# Mutations in a minibinder against a Bifidobacterium transcriptional regulator

A loop phenylalanine lay at the heart of the binding site on the target, a transcriptional regulator from Bifidobacterium (possibly one domain of it). Around it were strands bearing a tryptophan and a glutamine, and helices bearing an aspartate and a leucine. An 87-residue minibinder met this surface with its second and third helices and the loop between them.

Target sequence: MSTDEVTAIATRSGAWWAVEVPQRPDLFTQVRRLSQVEPMVHDAARTLGQPVDAVHVTIRLATTEDDNMVERLYKARDEAKTAQNKASALTRQTITKLRGQGLKLADIAQIVGLTTQRVSELQRS

Starting binder sequence: QSPEDLLAKLEEKLEEIKKNPDKYSLKEIIRILFKGIKKLFKAVAKEEKEDEDSEEADEIYEKMQELIEEIRRFLREAKKAEKKKKQ

Modelled complex:
């Protein structure tokens, strides 16, 4: 059996969000707050006698520039997370290799820019 | 066009559609009515920007919501009738 999932596109317009469902134009509604989108779309679908299983919300701000700004924010956050993960992985790899060469933890800590306690914690992980 | 004029035209169109059930397909009814609803919404939103906290805009939004609910109930019955024809 097919699952009736829809995408609701909430577009900022004045002090409201216009809510459109491309596959089902008769589910159009307006809300003051984004938290109202999902329940209002469900309610509209029930009124039509054709309930939906899930509502996936996509947000469009008033201008493309505003949307691009939010996109850049999230991209920058993702890049920072990836860079932090990479640095953590390289730090662990470096500690392991230097311990294998016989370096003392205190010297490894100075080399990698961490406390001796932190190097000891990362080695045990 | 003012939001009040658009609302009145949309109400009149709904009544015409109800009185002429064979004139419009279900897809045409949905397109016409919800295109009108979107146009009305844009007009009310534009007026609200010019007059913040407008009680008139709030009243029109309430009437628009009532009209949308009426349209959905009408569409529910029209969809039932179309399904019975295909059986």

All structures were computational predictions, and each effect was calculated from the modelled interface rather than measured. Every design added one binder mutation to the baseline, meaning the best design up to that point.

Design 1. L75V was expected to leave affinity about the same, and the starting binder remained the baseline. Leu75, in the binder's third helix, rested against target Leu48, and valine kept that contact. A smaller hydrophobic side chain was apparently enough to cover the target leucine.

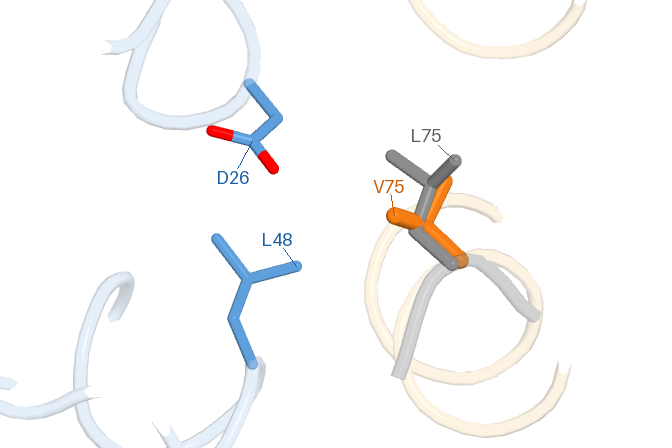
L75V beside target Asp26 and Leu48, with the old side chain in gray, the new one in orange and target residues in blue. Each close-up shows one of several predicted models, with close polar atoms joined by dashes; the text follows the consensus of the predictions, so the two can differ.

Design 2. K79R was expected to enhance affinity and became part of the baseline. Lys79, in the binder's third helix, formed a salt bridge with target Asp26 and both touched and hydrogen-bonded to target Gln50, but its positive charge lay close to that of target Arg24. Arginine preserved the favorable contacts without that close approach, and binder Glu69 gained a hydrogen bond to target Thr47. Relief of charge repulsion was a plausible source of the gain.

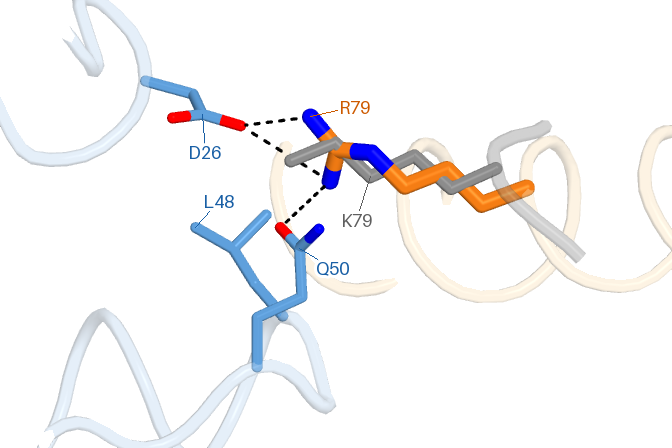
K79R with target Asp26, Leu48 and Gln50.

Design 3. E48H made no appreciable difference to predicted affinity and was not kept. Glu48, in the binder's loop, had a hydrogen bond to target Trp16 and a salt bridge with target Arg32, whereas histidine found no lasting contact. Binder Tyr61 also rearranged its hydrogen bonding to target Gln30, and binder Glu69 lost its bond to target Thr47. The loop contacts seemed to contribute little, as is common for polar pairs that compete with water.

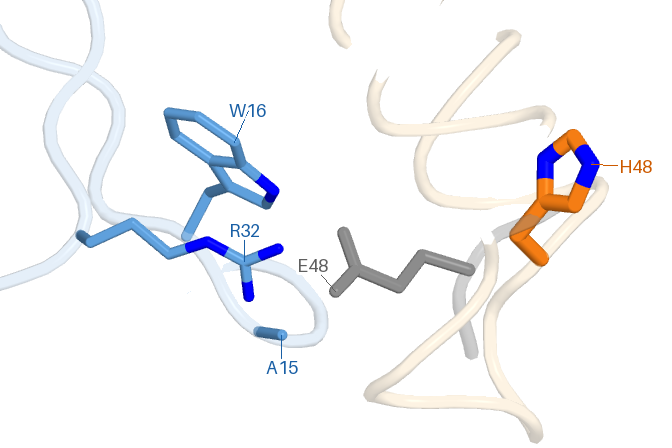
E48H with target Ala15, Trp16 and Arg32.

Design 4. R76Q was expected to reduce affinity, so the baseline stood. In the binder's third helix, Arg76 lay against target Leu48 and Gly49. Glutamine still touched Leu48 and hydrogen-bonded to the backbone of target Thr47, but no longer reached Gly49. Among other shifts, binder Glu48 exchanged its bonds to target Trp16 and Arg32 for one to the backbone of target Ala15. The longer arginine may have covered the end of the target helix better, although the distant changes made the cause uncertain.

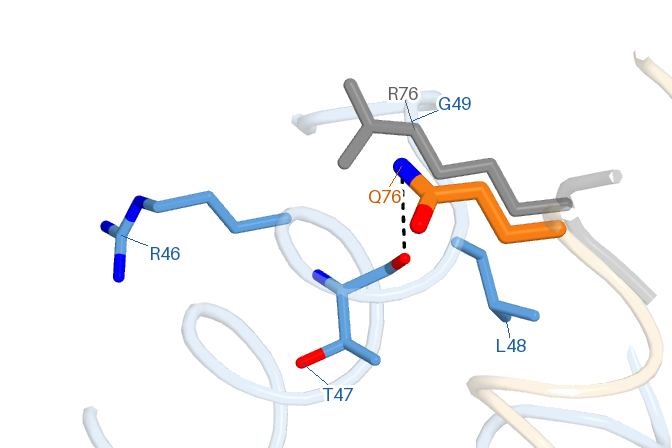
R76Q with target Arg46, Thr47, Leu48 and Gly49.

Design 5. With L75R, a large reduction in affinity was expected, and the mutation was dropped. Binder Leu75 had made a nonpolar contact with target Leu48. The mutant could not be placed reliably on the target, leaving no new contacts to inspect. A long, charged side chain was probably a poor match for this hydrophobic spot.

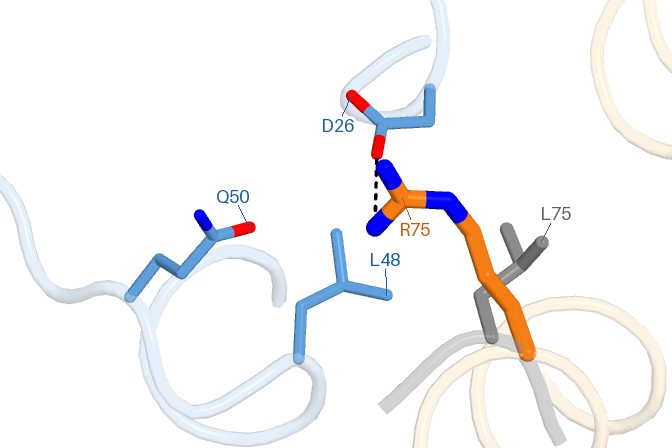
L75R with target Asp26, Leu48 and Gln50.

Design 6. E48Q left expected affinity essentially unchanged and was not carried forward. Where binder Glu48 had bonded to target Trp16 and Arg32, the neutral glutamine only grazed those residues and target Ala15. Binder Ala45 came to rest on target Ser13, while binder Tyr61 and Glu69 lost contacts with target Gln30 and Thr47, respectively. As with histidine, removing this negative charge appeared to cost little.

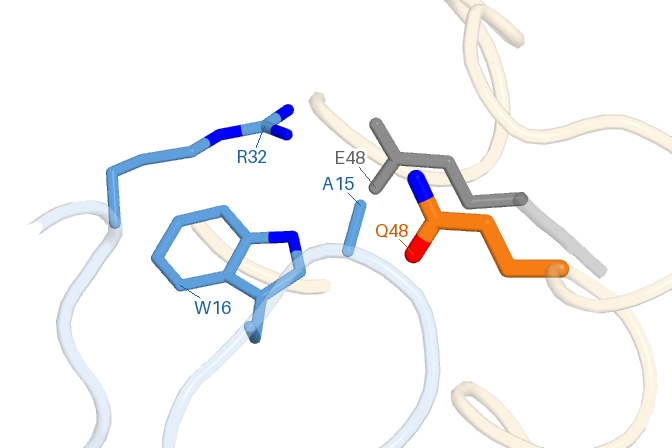
E48Q with target Ala15, Trp16 and Arg32.

Design 7. R73N was expected neither to enhance nor to reduce affinity, and the baseline was retained. Arg73, in the binder's third helix, made only glancing contact with target Thr47, as did asparagine. The position seemed too peripheral for this change in length and charge to matter.

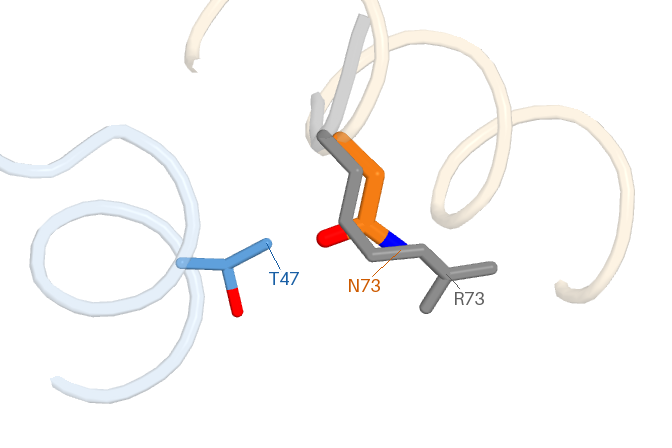
R73N with target Thr47.

Design 8. R79Y gave about the same predicted affinity as the baseline, so arginine stayed. Binder Arg79 had a salt bridge with target Asp26 and a hydrogen bond to target Gln50. Tyrosine hydrogen-bonded to Asp26 and still lay against Gln50, though without bonding to it. Neither residue showed the original lysine's charge conflict with target Arg24, which suggested that engaging Asp26 without that conflict mattered more than having a positive charge.

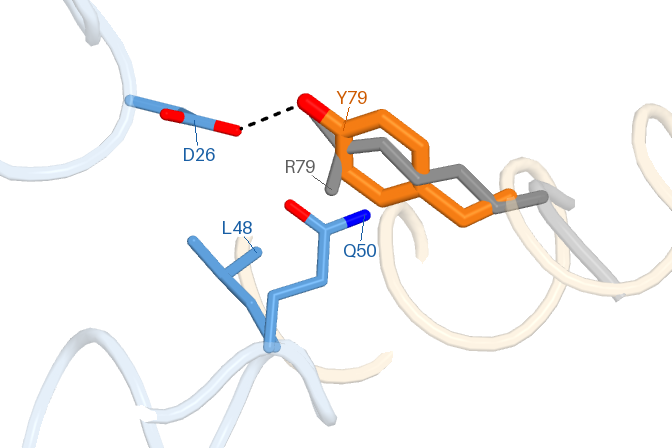
R79Y with target Asp26, Leu48 and Gln50.

Design 9. L75N was expected to reduce affinity sharply and was discarded. It replaced the binder leucine that touched target Leu48, and no dependable model of the complex emerged. Asparagine is close to leucine in size, but its amide is costly to bury without hydrogen-bond partners. Taken with the valine and arginine results, this pointed to a need for hydrophobic character at position 75.

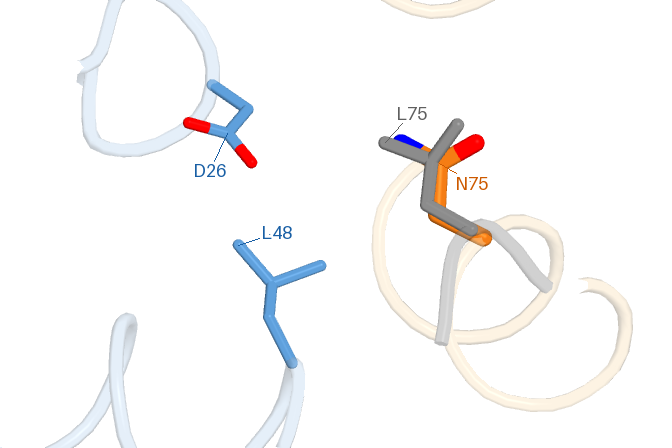
L75N with target Asp26 and Leu48.

Design 10. F41W brought a steep fall in predicted affinity and was not adopted. From the binder's second helix, Phe41 nestled among target Ser13, Trp16, Ala18, Phe28 and Gln30. Tryptophan reached target Thr11 but lost Trp16 and Gln30. Binder Lys38 also came away from target Phe28, and binder Glu48 lost its bonds to target Trp16 and Arg32, although binder Ile68 now touched Phe28. The larger ring probably did not fit the same hollow and so shifted the interface.

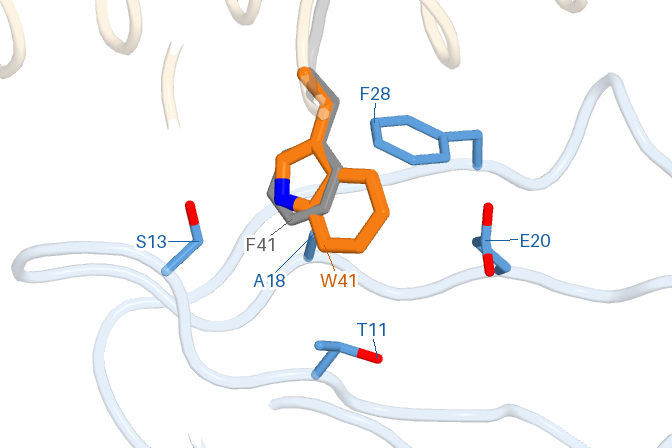
F41W with target Thr11, Ser13, Ala18, Glu20 and Phe28, with the old binder superimposed on the new pose.

Design 11. For E48D, no real change in affinity was expected, and the baseline kept its glutamate. Although shorter, aspartate reproduced both the hydrogen bond to target Trp16 and the salt bridge with target Arg32. Mutations at this binder position thus fared alike whether they kept those bonds or lost them, consistent with a minor role.

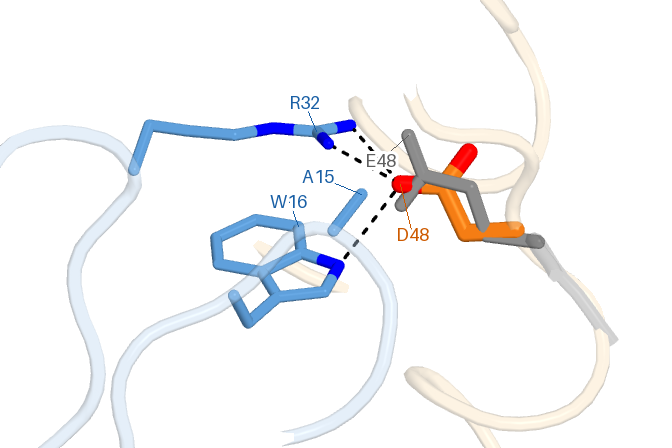
E48D with target Ala15, Trp16 and Arg32.

Design 12. R72N was expected to reduce affinity greatly and was set aside. Arg72, in the binder's third helix, hydrogen-bonded to the backbone of target Asp26 and Phe28 while lying along target Ala44, Thr47 and Leu48. The prediction gave no trustworthy binding arrangement for the mutant. Arginine can offer hydrogen bonds to backbone carbonyls from the tip of a long, partly nonpolar side chain, and asparagine was presumably too short to supply both the bonds and the packing.

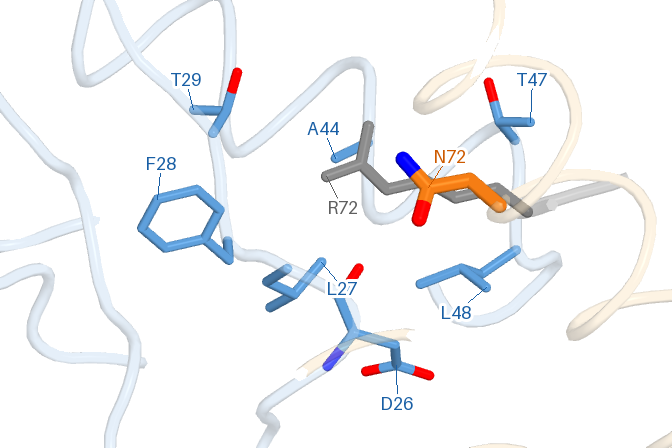
R72N with target Asp26, Phe28, Ala44, Thr47, Leu48 and their neighbors, with the mutant superimposed on the earlier design's pose.

Design 13. After F34N, predicted affinity was much lower, and the baseline held. Phe34, in the binder's second helix, sat against target Asp26 and Phe28. Asparagine still touched Phe28 and hydrogen-bonded to the backbone of target Pro25, but gave up Asp26. Elsewhere, binder Tyr61 rearranged its hydrogen bonds, binder Gln65 gained one to target Gln30, and binder Glu48 lost its bonds to target Trp16 and Arg32. The new polar contacts apparently could not replace the broad nonpolar face of the ring.

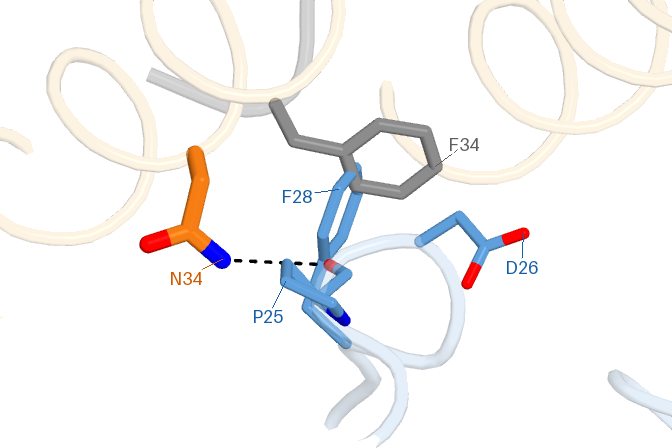
F34N with target Pro25, Asp26 and Phe28.

Design 14. K38R was expected to have little effect on affinity and was not retained. Lys38, in the binder's second helix, touched target Glu20 and Phe28 and formed a salt bridge with the former. Arginine kept only the Phe28 contact, suggesting that this salt bridge was dispensable.

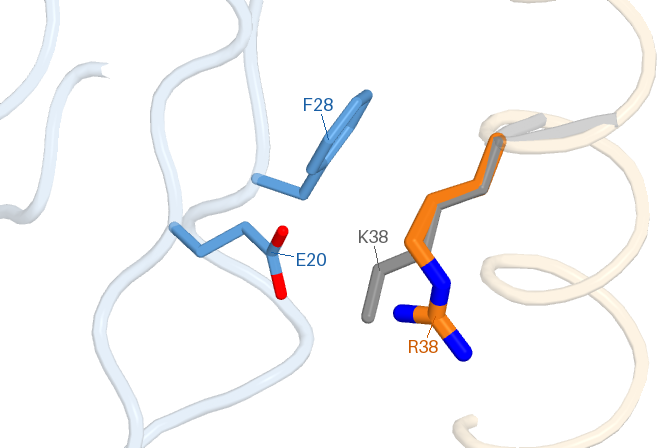
K38R with target Glu20 and Phe28.

Design 15. Y61K was expected to reduce affinity, which left the baseline as it was. Tyr61, in the binder's third helix, leaned on target Trp16 and Gln30 and hydrogen-bonded to the Gln30 backbone. Lysine kept the Trp16 contact, lost Gln30 and brought a positive charge near target Arg32. Binder Glu69 also lost its bond to target Thr47. Repulsion and the missing Gln30 contacts were the likely causes.

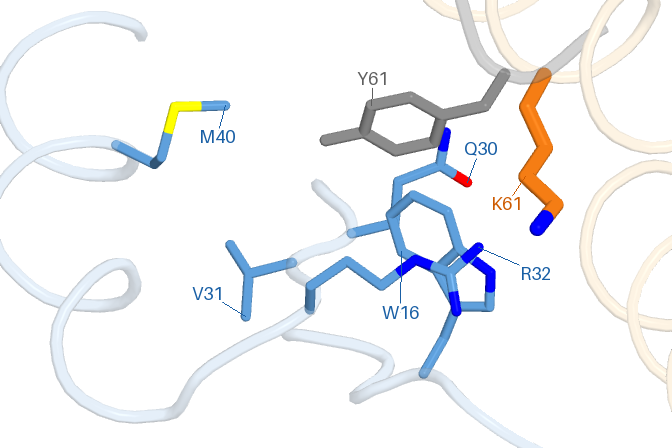
Y61K with target Trp16, Gln30, Val31, Arg32 and Met40.

Design 16. Y61N was expected to enhance affinity, and it joined K79R in the baseline. Like binder Tyr61, asparagine touched target Trp16 and Gln30, but it hydrogen-bonded to the Gln30 side chain in place of the backbone. Binder Gln65, one helical turn away, gained a hydrogen bond to target Thr29. A compact, neutral amide may have let the helix settle better against this target strand while avoiding the repulsion seen with lysine.

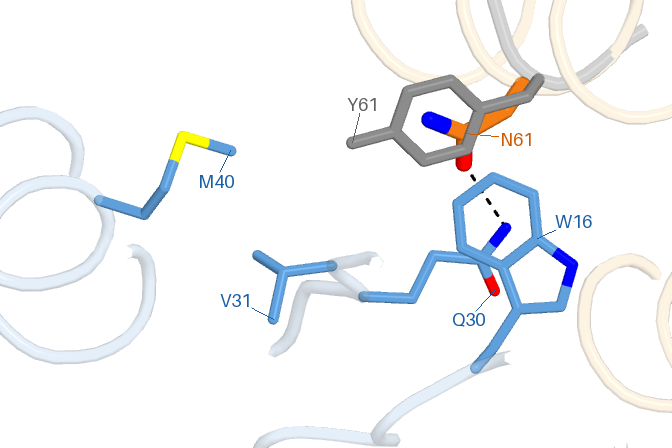
Y61N with target Trp16, Gln30, Val31 and Met40.

Design 17. R72N, now made in the baseline containing Asn61, was again expected to reduce affinity severely and was not kept. Binder Arg72 had still linked the backbone of target Asp26 and Phe28 with target Ala44, Thr47 and Leu48, and without it the binder's placement was once more uncertain. The gain at position 61 did not appear to make this anchor any less necessary.

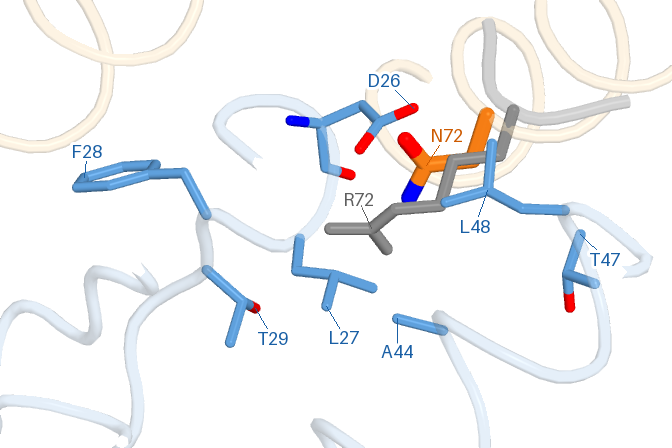
R72N superimposed on the earlier design's pose, among target residues including Asp26, Phe28, Ala44, Thr47 and Leu48.

Design 18. F34W caused a large drop in expected affinity and was rejected. In this baseline, binder Phe34 fitted against target Pro25, Asp26 and Phe28. The tryptophan mutant yielded no reliable complex, so its contacts could not explain the loss. Because both a small polar residue and a larger aromatic one fared poorly, the site probably selected for the size and shape of phenylalanine as well as its hydrophobicity.

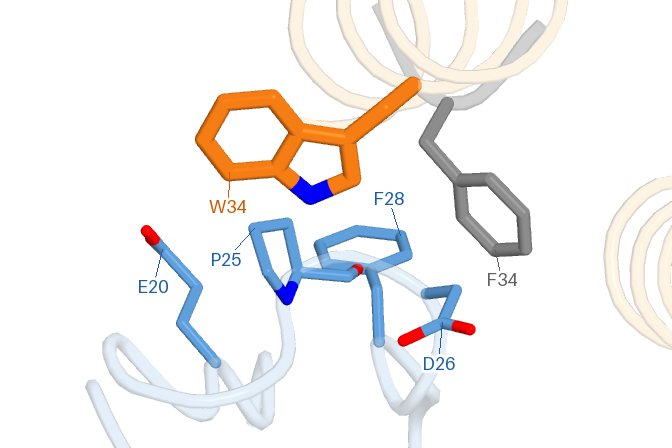
F34W with target Glu20, Pro25, Asp26 and Phe28.

The best design overall was design 16, which carried K79R and Y61N. Its interface was modelled with confidence, and the two mutations together were expected to enhance affinity greatly over the starting binder.

Final binder sequence: QSPEDLLAKLEEKLEEIKKNPDKYSLKEIIRILFKGIKKLFKAVAKEEKEDEDSEEADEINEKMQELIEEIRRFLREARKAEKKKKQ

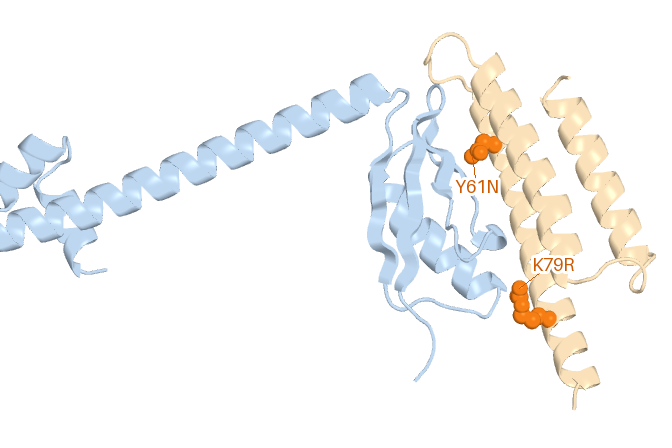
The whole final complex, with the target in pale blue, the binder in pale orange and the side chains introduced by K79R and Y61N as orange spheres.

Overall, the predictions favored an interface carried by binder Phe34, Phe41, Arg72 and Leu75. The two phenylalanines covered target Phe28 and its surroundings, and the arginine reached the target backbone while lying along the adjacent helix. Position 75 needed a hydrophobic partner for target Leu48, either leucine or valine. Around this core, the models preferred asparagine at binder position 61 to bond with target Gln30, arginine over glutamine at 76, and arginine or tyrosine at 79 to engage target Asp26 and Gln50. Binder positions 38, 48 and 73 tolerated the mutations tried, even those that broke a salt bridge. The changes to avoid, on predicted affinity, were tryptophan at 34 or 41, a short polar residue at 34 or 72, a polar or charged residue at 75, and a positive charge at 61 beside target Arg32.